Client: The target is a phage head-tail adaptor from Rhodobacterales.

Target sequence: MRLIERVAFDELVGGGDSFGGKDKEPIERFSTRAEFTYLRGGEKVQAGRLSGTQAIVATVRKSVSTAVIGTDGTTRWQLRDIGKGTVYNIRAVEPNREKPRQYLDFICESGT

Starting minibinder sequence: SDEIINKFFDEVYDIAEEKGSKKLLMFLFMLQDLDLDILDKIFDDPKLFEEIKEIAEEVLKEDQ

Co-folded model of the target and the binder:
Amino acid sequence: MRLIERVAFDELVGGGDSFGGKDKEPIERFSTRAEFTYLRGGEKVQAGRLSGTQAIVATVRKSVSTAVIGTDGTTRWQLRDIGKGTVYNIRAVEPNREKPRQYLDFICESGT
Amino acid sequence: SDEIINKFFDEVYDIAEEKGSKKLLMFLFMLQDLDLDILDKIFDDPKLFEEIKEIAEEVLKEDQ
């Protein structure tokens, strides 16, 4: 695997008031290396802004920290590209097809 | 270096599975949890990298 991207996993916490108070806030819980596979064309970095939705698979090495992100919890987590600041929503988590015991695949989309 | 880190984890993980060492797997899971900056410092420093390899060997030996 070529884990060359740096990503953070932010948990969406708080928001004790979804009716007009504060929105949920992302809190970085851990960071790791990832390999990105682009599903809908390459994402290009432009002056810190991205337009439209980008779909990727982020492949990461399994760890104690990644074990807390189950299929129920994907909506409570975001994946953030540390260098570019792009934030991805996590749509699914699956064992990696090639090395299912060592790697996880996070199916992610930006812009939503 | 990303290549050195990726090679280390892939190779040691394969050894841990081959030898059935649960302690070595846990060591890898804990090491993988370190912050990116700390992992970079460890694997970029030859002395620290050698120490990590020595610890992994000792952990494996404890499981054998």

Consultant: Every structure and binding effect here is a computational prediction, with no experimental measurement behind it.

Client: True or false: the binder's D2Q variant binds the target less tightly than the starting design does.

Consultant: True, it is predicted to bind less tightly. In binder helix 1, D2 rests against target I4 and forms salt bridges with target R6 and R33. Glutamine only leans on R33. Binder D37 picks up a bridge to R6, but that apparently cannot make up for removing a negative charge beside two arginines. The starting sequence remains the working design.

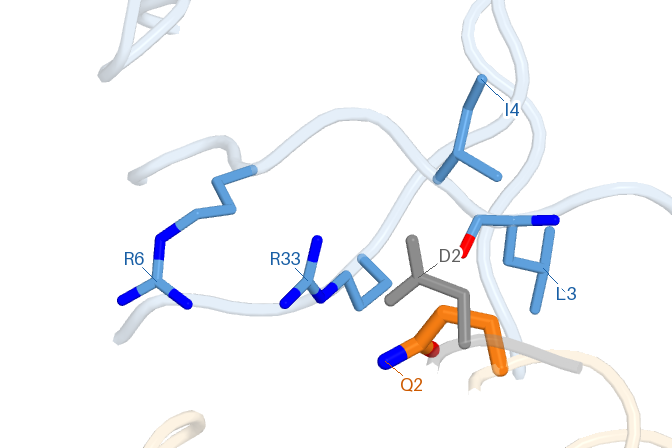
D2Q near target L3, I4, R6 and R33, with the old side chain in gray, the new one in orange and target residues in blue. Here and below, any dashes link polar atoms that lie close in one sampled model; the text goes by what most predictions agree on, which may be fewer bonds.

Client: Give a verdict on F29W: tighter, looser, or the same binding?

Consultant: About the same, as modelled. F29, in binder helix 2, lies against target K62 and S63. The larger tryptophan keeps both and also reaches target V64 and A67, but the extra coverage brings no clear benefit, so F29 stays.

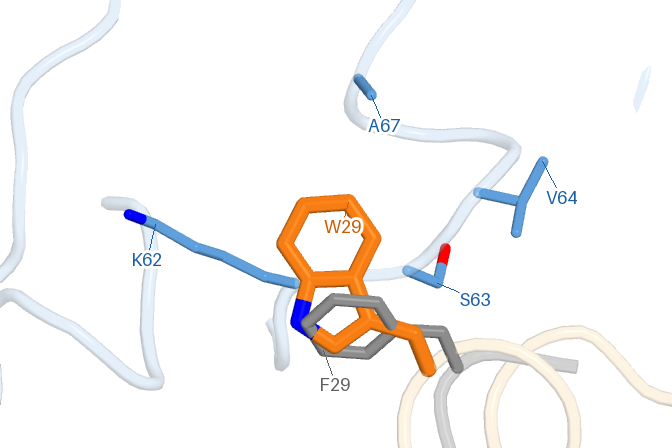
F29W beside target K62, S63, V64 and A67.

Client: True or false: relative to the working design, F9N would favor binding.

Consultant: False; predicted binding is essentially unaffected. The F9 ring in binder helix 1 sits against target R61, whereas asparagine hydrogen-bonds to target Q102. The binder shifts, losing its D2 salt bridges while its D10 gains one with target R101. These changes may cancel out, and F9 is kept.

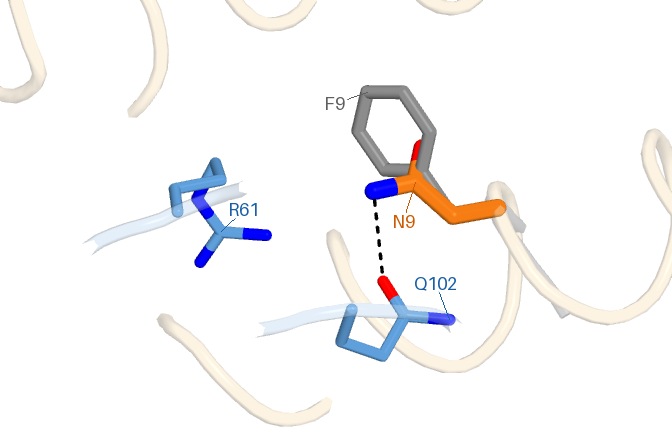
F9N with target R61 and Q102, the old binder laid onto the new pose.

Client: True or false: the L36H variant would outperform the working design.

Consultant: False, it is expected to underperform. L36, in binder helix 3, nestles among target R6, S31, T32 and R33. Histidine touches the same residues and adds hydrogen bonds to S31 and R33. Perhaps those bonds do not repay the cost of stripping water from a polar ring. Leucine stays.

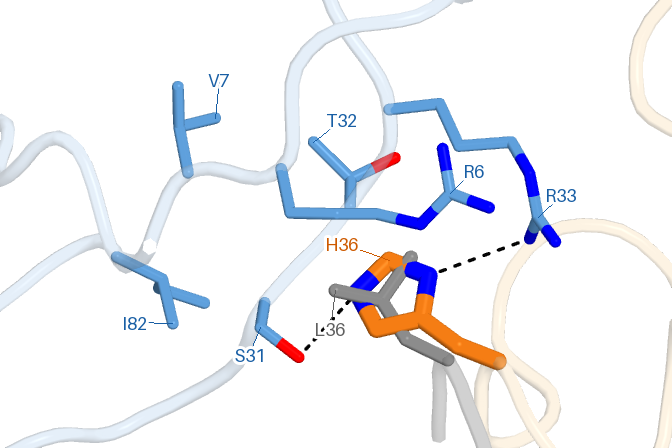
L36H among target R6, S31, T32 and R33.

Client: Does the D10I variant still hold onto the target as well as before?

Consultant: No, its predicted hold is far weaker. D10, in binder helix 1, hydrogen-bonds to target Q102 and Y103, which an isoleucine side chain cannot do. That loss is a plausible cause, though the variant has no reliable bound structure to inspect. D10 is retained.

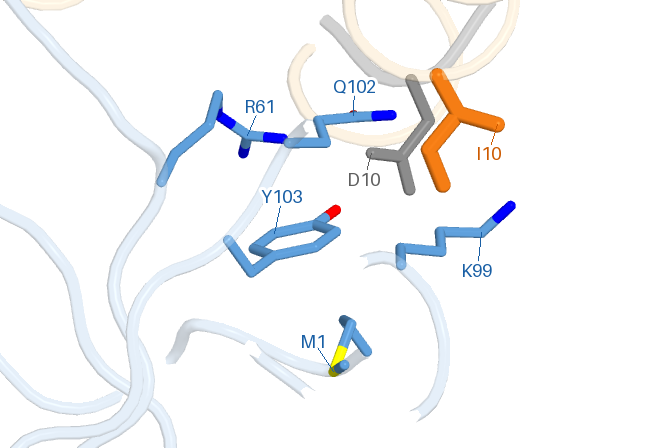
D10I near target R61, K99, Q102 and Y103.

Client: True or false: the N6D variant binds less tightly than the working design.

Consultant: False; it is predicted to bind more tightly. N6, in binder helix 1, touches target L3 and hydrogen-bonds to its backbone and to target R61. Aspartate keeps the L3 contacts and forms salt bridges with target R33 and R61. Binder I5 and the backbone of binder D2 also engage R33, while binder D40 lets go of it. The likely advantage is a negative charge between two arginines with almost no change in shape. N6D joins the working design.

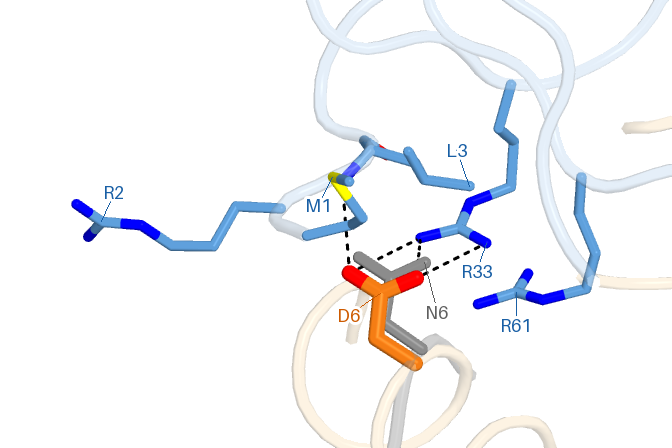
N6D with target L3, R33 and R61.

Client: What is the verdict on D33Q: tighter, looser, or the same?

Consultant: Looser, by the prediction. D33, in binder helix 2, hydrogen-bonds to target S63 and S65 and to the backbone of V64 and S65. Glutamine merely touches V64, and binder Q32 loses its bond to target R61. A short carboxylate seems to fit this cluster of hydrogen-bond donors better than a longer amide, so D33 stays.

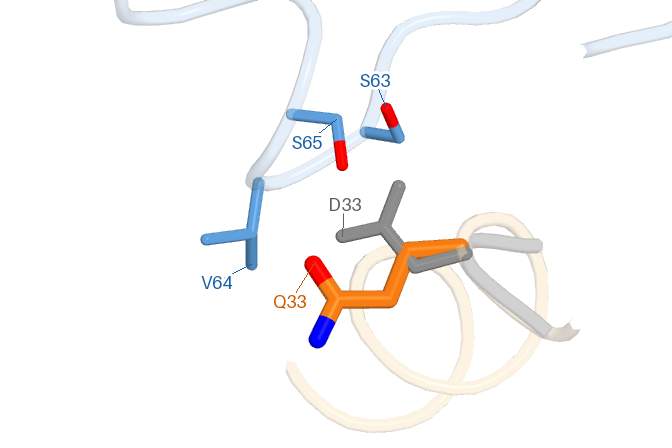
D33Q beside target S63, V64 and S65.

Client: True or false: D6L would favor binding relative to the working design.

Consultant: False; it is computed to disfavor binding strongly. Leucine can reproduce neither the aspartate's hydrogen bond to the target L3 backbone nor its salt bridges to target R33 and R61. No trustworthy pose emerges, so this explanation is an inference from the old contacts. D6 remains.

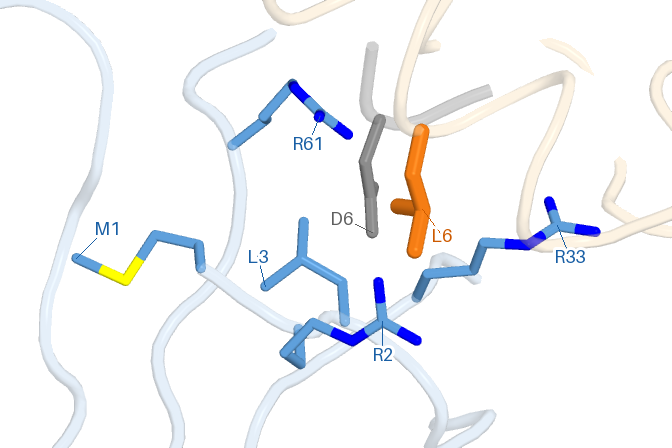
D6L near target L3, R33 and R61.

Client: Would the D10F variant outperform the working design?

Consultant: No, it is predicted to fall far short. In the working design, D10 bridges to target R61 and hydrogen-bonds to target Y103. Phenylalanine rests on target K99 instead, and the binder moves, breaking the bond from its Y13 to the target R101 backbone. As with isoleucine, a nonpolar group appears a poor replacement for these polar links. D10 stays.

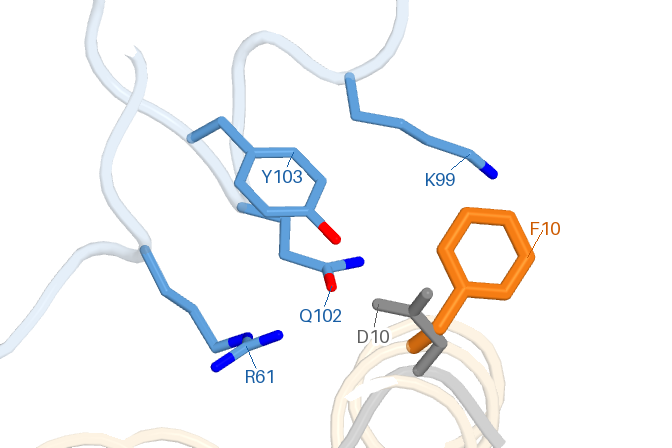
D10F with target R61, K99, Q102 and Y103.

Client: Does the Y13F variant hold onto the target as well as before?

Consultant: Yes, and even better in the model. Y13, in binder helix 1, hydrogen-bonds to the target R101 backbone and touches target Q102. Without the hydroxyl, the ring lies against both residues, and binder E17 also settles against R101. Binder D6 and Q32 lose polar links to target R61, so the gain may come from closer packing along the R101 loop. Y13F is carried forward alongside N6D.

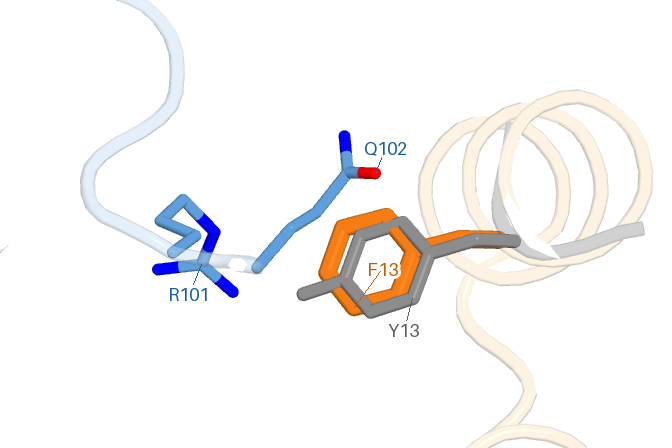
Y13F beside target R101 and Q102.

Client: True or false: the L36F variant binds less tightly than the working design.

Consultant: False; predicted binding is roughly equal. Phenylalanine keeps leucine's contacts with target R6, S31, T32 and R33 and extends to I82. Meanwhile, binder D40 loses its bridge to R6, and binder D33 its packing against target V64. The site seems to tolerate a larger nonpolar group without rewarding it, and L36 is kept.

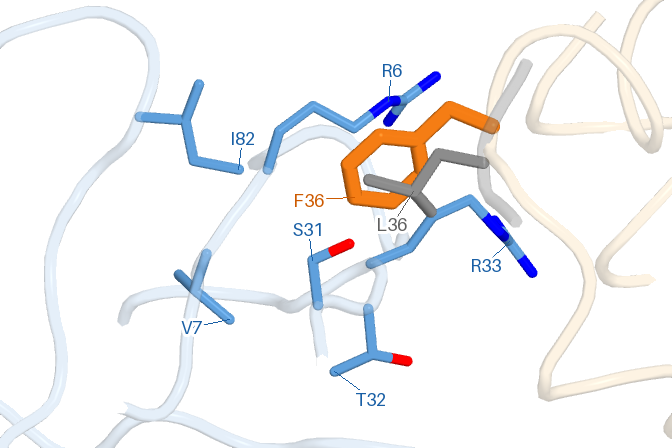
L36F among target R6, S31, T32, R33 and I82.

Client: Give a verdict on L39D: tighter, looser, or the same?

Consultant: Much looser, as computed. L39, in binder helix 3, only grazes target R33, and aspartate finds no lasting partner. Binder D6 regains its bridge to target R61, but binder D10 loses its own, and binder D2 loses contacts with target I4 and R33. The direct contacts do not explain so large a drop; leucine may help hold the binder's helices together. L39 stays.

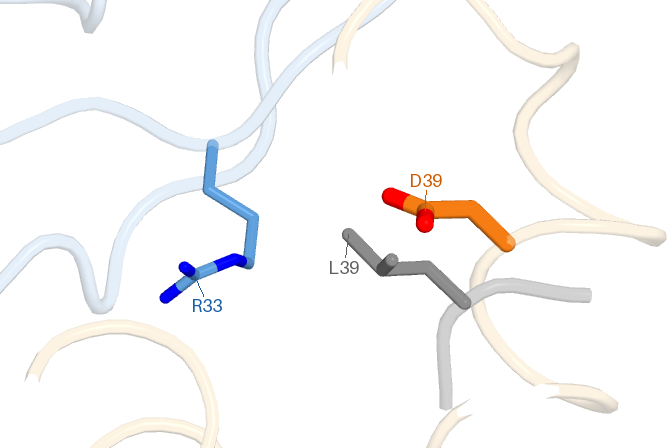
L39D with target R33.

Client: True or false: relative to the working design, D6F would favor binding.

Consultant: False; it is expected to disfavor binding heavily, and its placement on the target is uncertain. Binder D6 bonds to the target L3 backbone and pairs with target R33. A bulky ring offers neither interaction, probably the same problem leucine has here. Aspartate is retained.

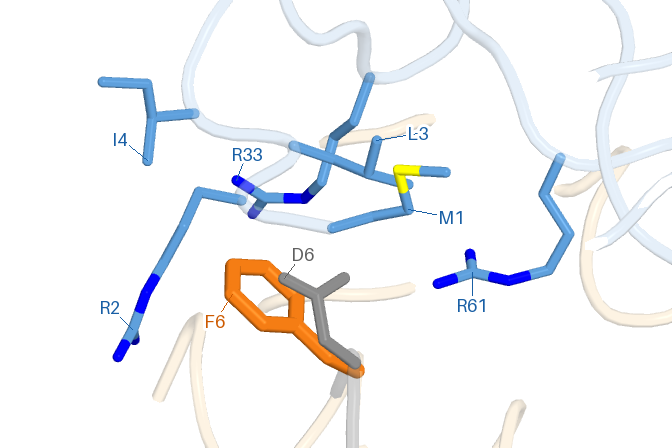
D6F near target L3, I4, R33 and R61.

Client: True or false: the F9V variant would outperform the working design.

Consultant: False, it is predicted to underperform by a wide margin. Valine still touches target R61, as phenylalanine does. Binder D6 and D10 gain polar contacts, while binder Q32 loses its hold on target T32 and S63. This exchange does not readily explain the size of the loss. Since asparagine is tolerated here in the starting design, small size alone is an unlikely cause; valine's branching near the backbone may suit the helix poorly. F9 stays.

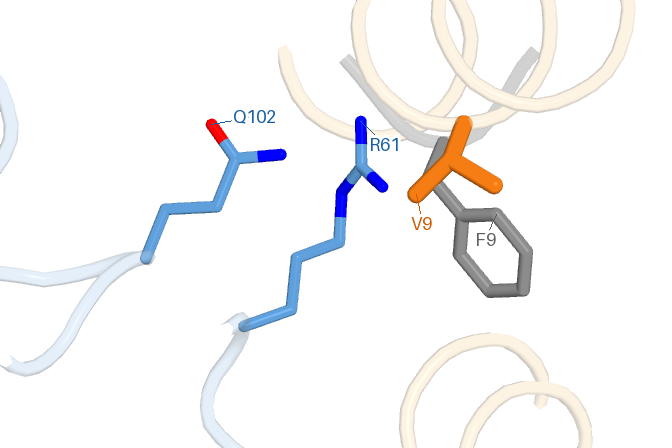
F9V beside target R61 and Q102.

Client: Does the D6N variant still hold on as well as the working design?

Consultant: No, it holds on less well in the prediction. Asparagine keeps the contacts with target L3 and hydrogen-bonds to target R61, but gives up the salt bridge to target R33. Binder I5 and the D2 backbone also release R33, although binder D40 regains it. This reversal suggests that the charge still matters with F13 present, and D6 is kept.

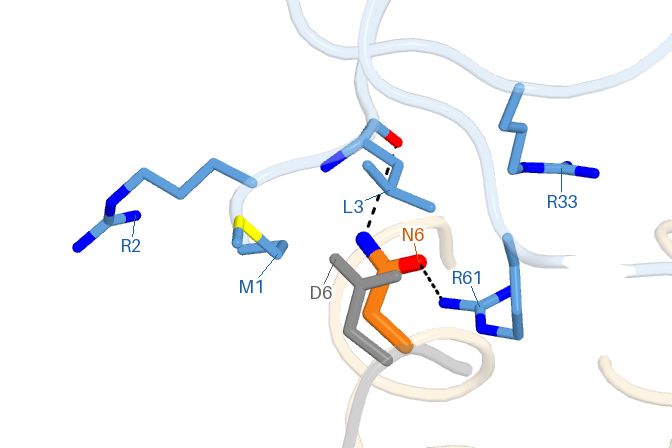
D6N with target L3, R33 and R61.

Client: True or false: the Q32E variant binds less tightly than the working design.

Consultant: False; its modelled binding is tighter. Q32, in binder helix 2, hydrogen-bonds to target T32 and lies against target R61 and S63. Glutamate preserves the packing and trades the hydrogen bond for a salt bridge with R61. Binder D6 also bridges to R61 again, as binder D10 stops doing so. An acid of nearly the same shape as the amide appears to suit the neighboring arginine. Q32E enters the working design.

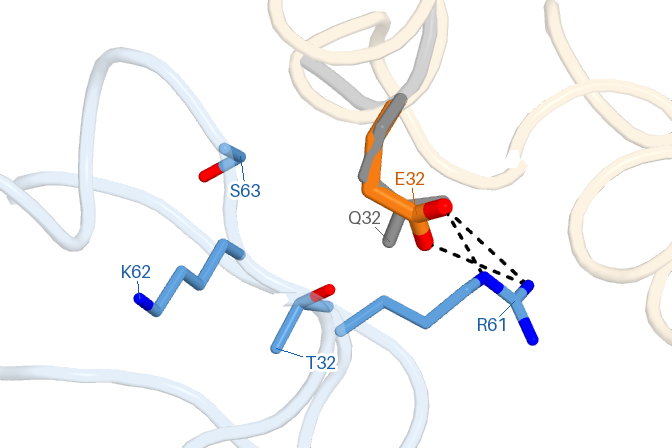
Q32E among target T32, R61, K62 and S63.

Client: And the verdict on E17D: tighter, looser, or the same?

Consultant: Looser, according to the prediction. E17, in binder helix 1, forms a salt bridge with target R101, and so does aspartate, leaving the difference unexplained by contacts. The shorter side chain may reach less comfortably, or favor the helix less. E17 stays.

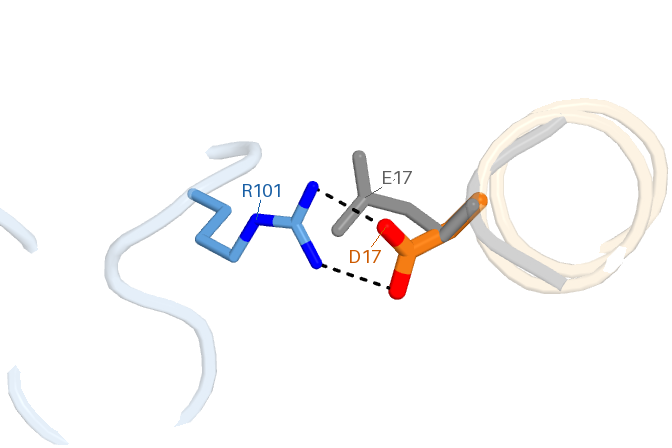
E17D beside target R101.

Client: Which design comes out best overall?

Consultant: The one carrying N6D/Y13F/Q32E. It is predicted to bind far better than the starting design, and its interface is modelled with confidence.

Final sequence: SDEIIDKFFDEVFDIAEEKGSKKLLMFLFMLEDLDLDILDKIFDDPKLFEEIKEIAEEVLKEDQ

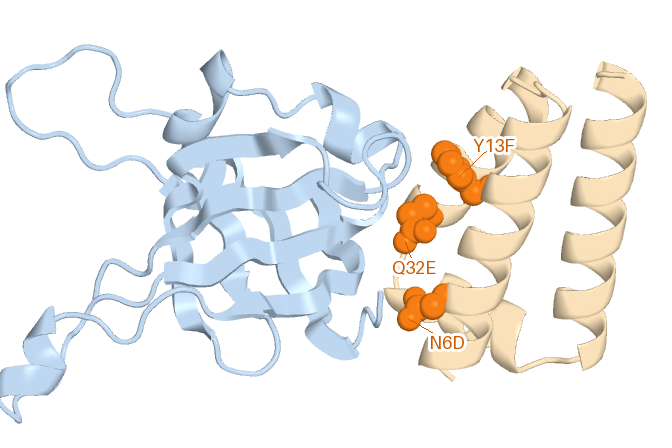
The whole final complex, with the target in pale blue, the binder in pale orange and the N6D/Y13F/Q32E side chains as orange spheres.

Client: So what does this target want from a binder?

Consultant: The predictions favor well-placed acids facing its arginines. Binder D2 pairs with target R6 and R33, binder D6 with target R33 and R61, binder E32 with target R61, and binder E17 with target R101. Binder D10 links to target K99, Q102 and Y103, while binder D33 hydrogen-bonds to target S65. Length appears to count as well as charge, since glutamate is preferred to aspartate at binder position 17.

Around those acids, they favor nonpolar packing: binder F9 on target R61, binder F13 on target R101 and Q102, binder F29 on target K62 and S63, and binder L36 on the target strands bearing R6 and R33. Extra bulk at 29 or 36 brings no clear predicted gain.

On the binder, they argue against hydrophobic side chains at 6 or 10, valine at 9 and aspartate in place of L39, which carry the largest predicted losses. Neutral amides at 2, 6 or 33 and histidine at 36 are also disfavored.